Scientist: The target is the immunity protein Imm1 from Actinomycetes, possibly just one domain of it.

Target sequence: MILNALTRHGWHYAETLEAQLQLASQLLETLPPESSTGRFRDPGGDAVFSFSDRIHDDVTELPTNFLRVGLNSKTGYGALIWFVSERDPRKGGIYEQTWISDNPSPPARDPRVVSDPGGPRFHHLRSTLPRARVQAAIDEFCRTGTGDRPACVDWVIGHPSGRRQDEPHIDYPPAVDDPWA

Starting minibinder: MSERRRRRVLRRMIRALMDYLERKEGKNGENREVLMQLSLLFVNLRNGFRTFEKAFLQLFPEKAYRKFVRKFL

Colleague: Every structure and binding effect here is a computational prediction, with no experimental measurement behind it.

Scientist: The first round puts lysine in place of the binder's Thr51, in helix 3, which has no steady target contact. Is predicted binding worse?

Colleague: No, it is far better, and this variant becomes the incumbent, the design to beat. Lys51 forms a salt bridge with the target's Asp58. Its length and positive charge probably let it reach a partner that threonine cannot.

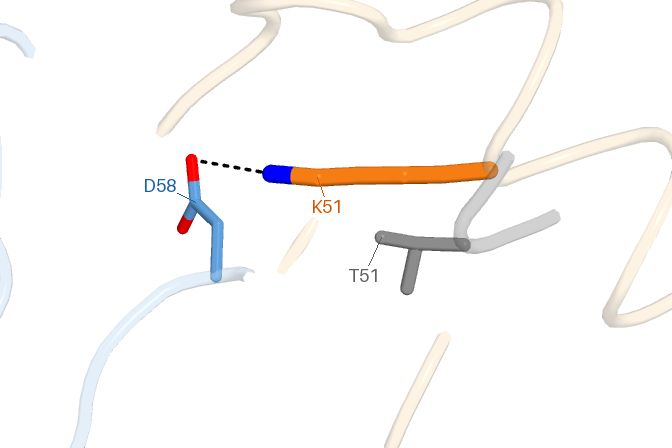
Lysine in place of Thr51 near Asp58, with the old side chain gray, the new one orange and target residues blue. These views use one predicted model apiece and draw its polar contacts as dashes; some don't hold up in repeat predictions, and the text doesn't count them.

Scientist: Next come threonine in place of Glu22 and serine in place of Glu33. Glu22 touches the target's His159 and hydrogen-bonds to Ser161, while Glu33 pairs with its Arg87. True or false: predicted binding weakens.

Colleague: True, greatly, so both are dropped. Thr22 keeps His159 but loses Ser161, and Ser33 trades the salt bridge for a backbone hydrogen bond with the target's Glu86. Shorter, uncharged side chains may serve these partners poorly, though either mutation could dominate.

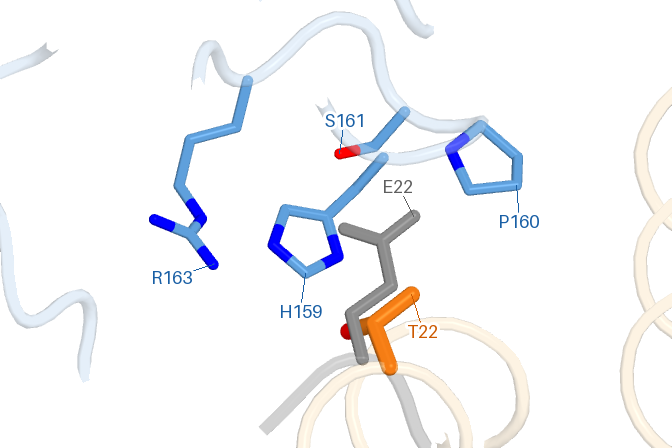
Threonine in place of Glu22, with the target's His159, Ser161 and Arg163.

Scientist: Consider arginine in place of Lys51, the partner of Asp58, and valine in place of Phe60, a loop residue lying against the target's Trp180. Is this variant expected to bind less well than the incumbent?

Colleague: Yes, less well, so Lys51 and Phe60 stay. Arg51 touches Asp58 without the salt bridge, so keeping the charge does not guarantee the pairing. Val60 still meets Trp180, but presumably covers less of its ring.

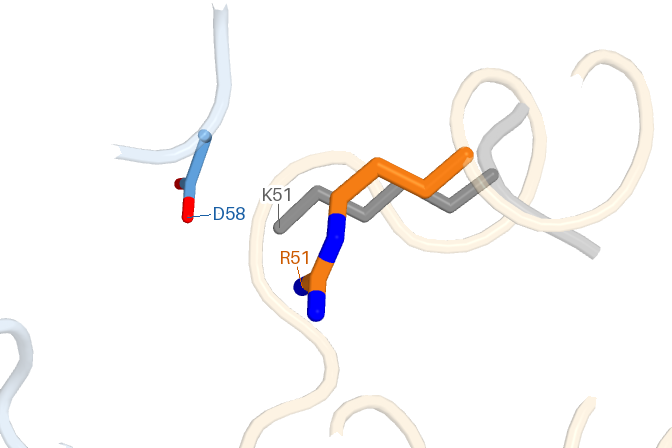
Arginine in place of Lys51, beside the target's Asp58.

Scientist: Now take methionine in place of Arg11, which rests on the target's Pro117 from helix 1, and tyrosine in place of Phe60, against Trp180. Is the modelled binding worse?

Colleague: No, about the same, and the incumbent stands. Met11 touches the target's Pro117 and Gly118, while Tyr60 stays on Trp180. This suggests that position 11 needs no charge and position 60 tolerates another aromatic ring.

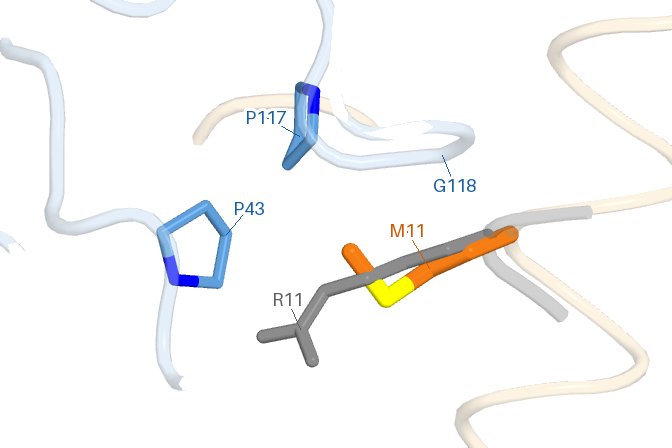
Methionine in place of Arg11, with the target's Pro43, Pro117 and Gly118.

Scientist: Then there is tyrosine in place of Arg11, on Pro117, with lysine in place of Met36, which sits in helix 2 against the target's Leu62, Phe66, Phe83 and Ser85. True or false: the prediction is weaker binding.

Colleague: False, it is stronger, and both carry forward. Tyr11 contacts the target's Pro43 and Pro117. Lys36 lies against Phe83 and Pro160 and hydrogen-bonds to the target's Val84 backbone. Aromatic rings suit proline, and a polar tip suits exposed backbone, so either could account for the gain.

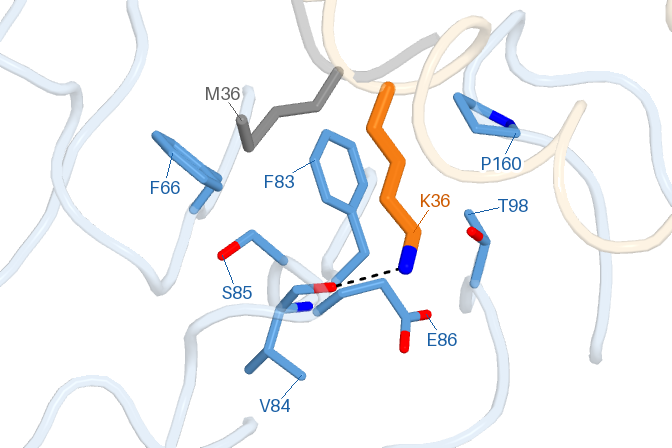
Lysine in place of Met36, near the target's Phe66, Phe83, Val84 and Pro160.

Scientist: What about leucine in place of Phe56, which meets the target's Trp180 from helix 3? Does the model have it binding less well?

Colleague: Yes, far less well, and Phe56 stays. No reliable bound arrangement emerges. As this is a lone mutation, the ring seems important, whether for covering Trp180 or for supporting the binder's own fold.

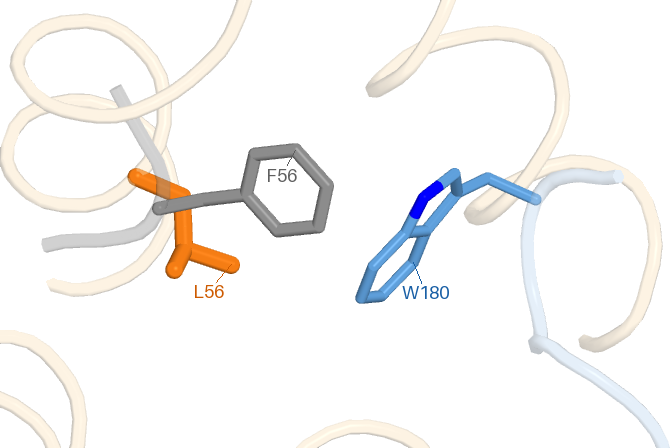
Leucine in place of Phe56, overlaid on the incumbent's pose beside the target's Trp180.

Scientist: In helix 4, we have proline in place of Lys67, which grazes the target's Trp180, and tyrosine in place of Phe68, which lies against Pro179 and Trp180. Is this a worse binder in the prediction?

Colleague: Yes, much worse, and both are discarded. The model cannot place the binder with confidence. Proline may disrupt the helix, or tyrosine's hydroxyl may fit badly in a nonpolar contact.

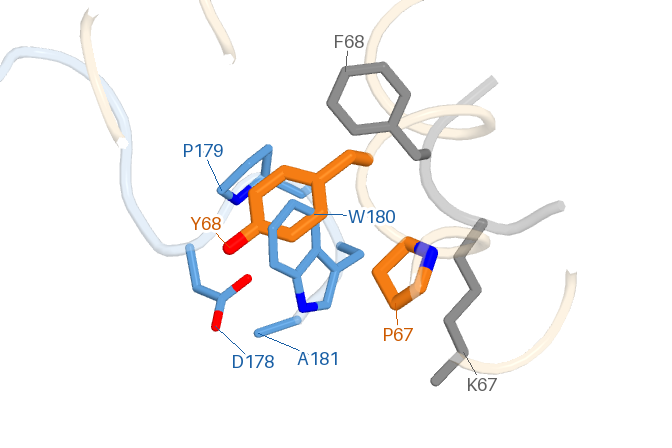
Tyrosine in place of Phe68 and proline in place of Lys67, overlaid on the incumbent's pose near the target's Pro179 and Trp180.

Scientist: This round has glutamate in place of Asp19, which pairs with the target's Arg121 near its Asp116, and aspartate in place of Glu25, which brushes its His159. True or false: computed binding gets weaker.

Colleague: False, it barely shifts, and the incumbent remains. Glu19 only skims the target's Arg121 and Tyr172, and Asp25 has no lasting contact. The lost salt bridge may matter little, or be offset by leaving the like-charged Asp116.

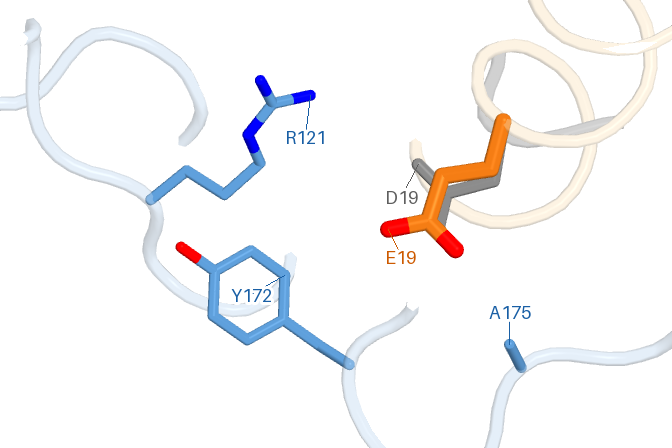
Glutamate in place of Asp19, with the target's Arg121 and Tyr172.

Scientist: Suppose we have phenylalanine in place of Ser39, which touches the target's Pro160 from helix 2, and histidine in place of Phe68, on Pro179 and Trp180. Is that predicted to bind less well?

Colleague: Yes, by a wide margin, so neither is kept. The docking becomes uncertain. A bulky ring may not fit where serine sits, and histidine is more polar than phenylalanine, but their effects cannot be separated.

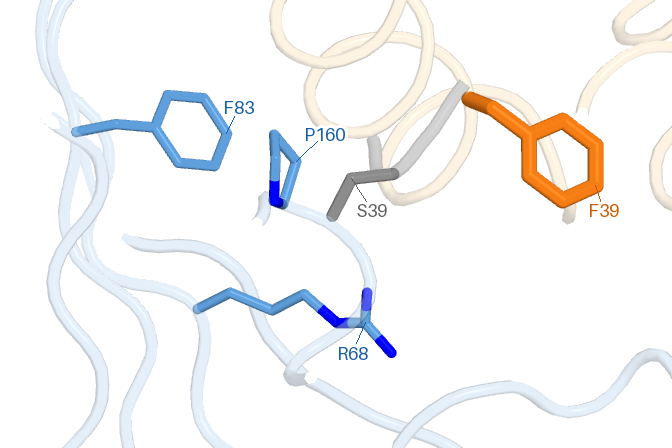
Phenylalanine in place of Ser39, overlaid on the incumbent's pose with the target's Arg68, Phe83 and Pro160.

Scientist: Next is arginine in place of Leu40, which nestles against the target's Val48 and Phe66, with leucine in place of Arg46, a loop residue paired with its Asp58. Is expected binding worse?

Colleague: Yes, far worse, and the incumbent holds. There is no dependable complex to inspect. Plausibly, one mutation pushes a charge into a greasy patch while the other removes a useful salt bridge.

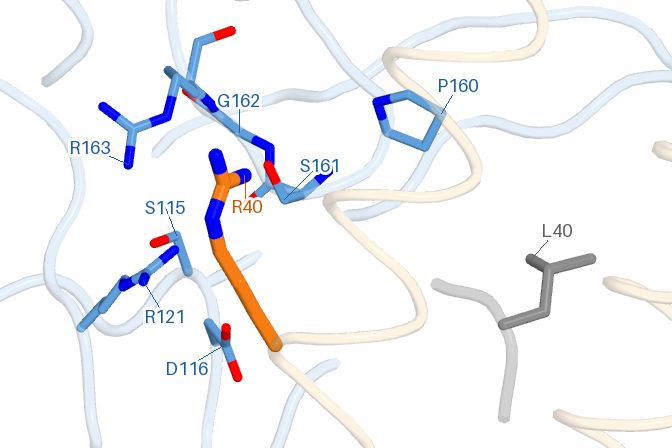
Arginine in place of Leu40, overlaid on the incumbent's pose with the target's Asp116, Arg121 and Pro160.

Scientist: Now there is tryptophan in place of Arg15, which lies along the target's Gly118, Gly119 and like-charged Arg121. With it comes arginine in place of Asn44, which touches the target's Leu6 and hydrogen-bonds to its Thr7 and Arg8 backbone. True or false: modelled binding weakens.

Colleague: True, sharply, and both are dropped. No trustworthy pose results. Tryptophan may crowd the target's loop, while arginine could lose asparagine's backbone bonds and repel Arg8.

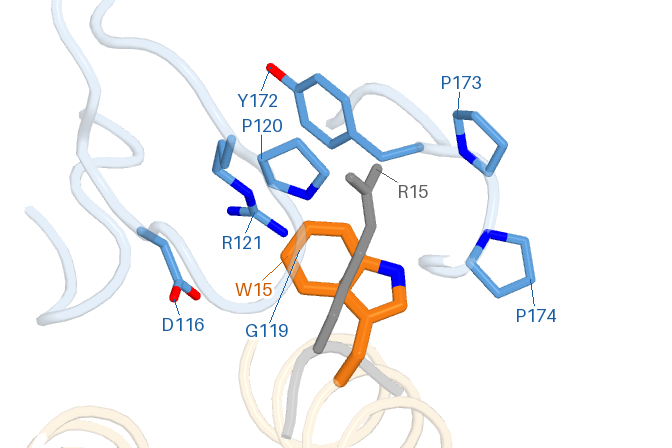
Tryptophan in place of Arg15, near the target's Asp116, Gly119 and Arg121.

Scientist: Take leucine in place of Tyr11, on the target's Pro43 and Pro117, and valine in place of Glu33, which touches its Ser85 and bonds to the backbone of like-charged Glu86. Is this variant predicted to bind less well?

Colleague: Yes, less well, so it is set aside. Leu11 only grazes Pro117 and Gly118, and Val33 touches Glu86 without the hydrogen bond. Those losses apparently outweigh any relief from charge repulsion.

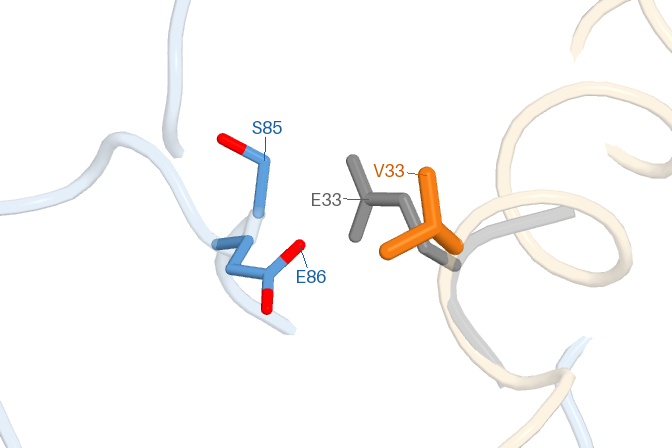
Valine in place of Glu33, beside the target's Ser85 and Glu86.

Scientist: In helix 2, consider glutamine in place of Lys36, which contacts the target's Phe83, Pro160 and Val84 backbone, and glutamine in place of Phe42, which lies on its Asp116 and Pro117. Is computed binding worse?

Colleague: No, it is better, and this becomes the incumbent. Gln36 keeps Phe83 and the Val84 hydrogen bond. Gln42 hydrogen-bonds to the target's Arg68 and Asp116, and the binder's Arg15 gains a salt bridge to Asp116. An amide both donates and accepts hydrogen bonds, which probably suits this charged spot, though neither mutation is tested alone.

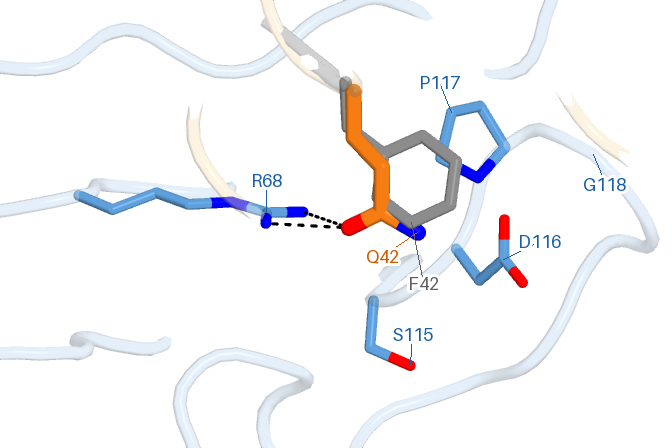
Glutamine in place of Phe42, with the target's Arg68, Asp116 and Pro117.

Scientist: Then comes lysine in place of Tyr11, now on the target's Pro117 and Gly118, with arginine in place of Lys67, at the fringe of its Trp180. True or false: predicted binding is weaker.

Colleague: True, so neither carries forward. Arg67 settles against Trp180, but Lys11 keeps only Gly118, and the binder's Arg15 loses its Asp116 salt bridge. The losses along that target loop likely exceed any gain at Trp180.

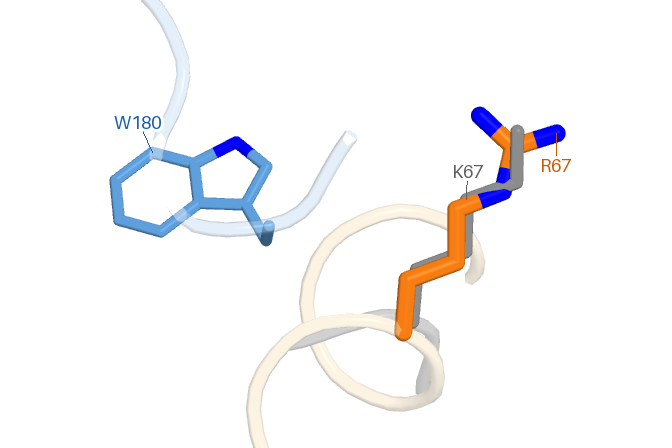
Arginine in place of Lys67, beside the target's Trp180.

Scientist: What about glutamate in place of Arg46, paired with the target's Asp58, and methionine in place of Phe60, against its Trp180? Is this expected to bind less well?

Colleague: Yes, less well, and the incumbent stays. Glu46 has no steady contact, while Met60 still touches Trp180. Reversing the charge near Asp58 is a likely cause, though losing the ring may contribute.

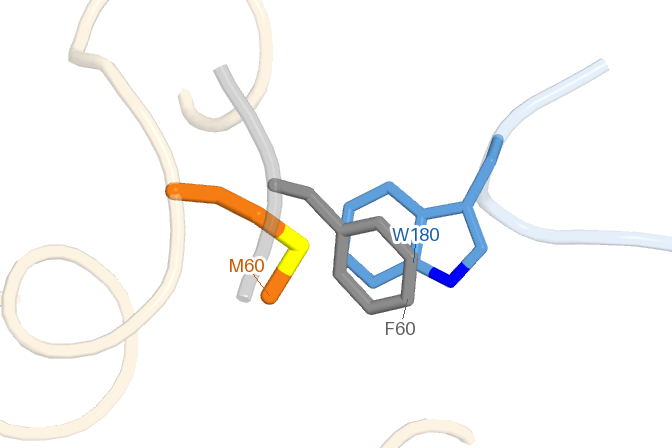
Methionine in place of Phe60, beside the target's Trp180.

Scientist: Which design is best overall?

Colleague: The one carrying Tyr11, Gln36, Gln42 and Lys51, which is predicted to bind far better than the start.

Its sequence: MSERRRRRVLYRMIRALMDYLERKEGKNGENREVLQQLSLLQVNLRNGFRKFEKAFLQLFPEKAYRKFVRKFL

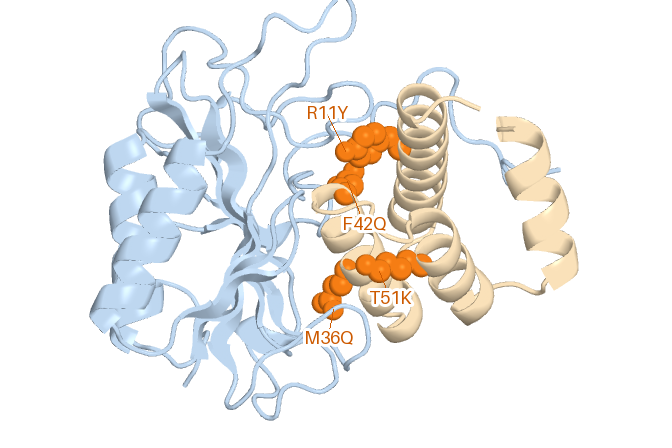
The final complex, with the target pale blue, the binder pale orange and side chains that differ from the start as orange spheres.

Scientist: So what does this target want from a binder?

Colleague: The predictions favor positive charge facing its Asp58, from the binder's Lys51 and Arg46, and aromatic rings at binder positions 56, 60 and 68 around its Trp180. Lys51 and Phe56 have the clearest support, since the other evidence comes from paired mutations.

Along helix 2, they favor nonpolar Leu40 against the target's Val48 and Phe66, small Ser39 by its Pro160, and glutamines at 36 and 42 bonding to its Val84 backbone, Arg68 and Asp116. Elsewhere, they favor Tyr11 on the target's Pro117, Arg15 by its Asp116, Glu22 reaching its Ser161, and Asn44 bonding to its Thr7 and Arg8 backbone.

They argue against shrinking the rings around Trp180, placing an acid near Asp58, putting charge at 40 or proline in helix 4, and adding bulk at 15, 39 or 44.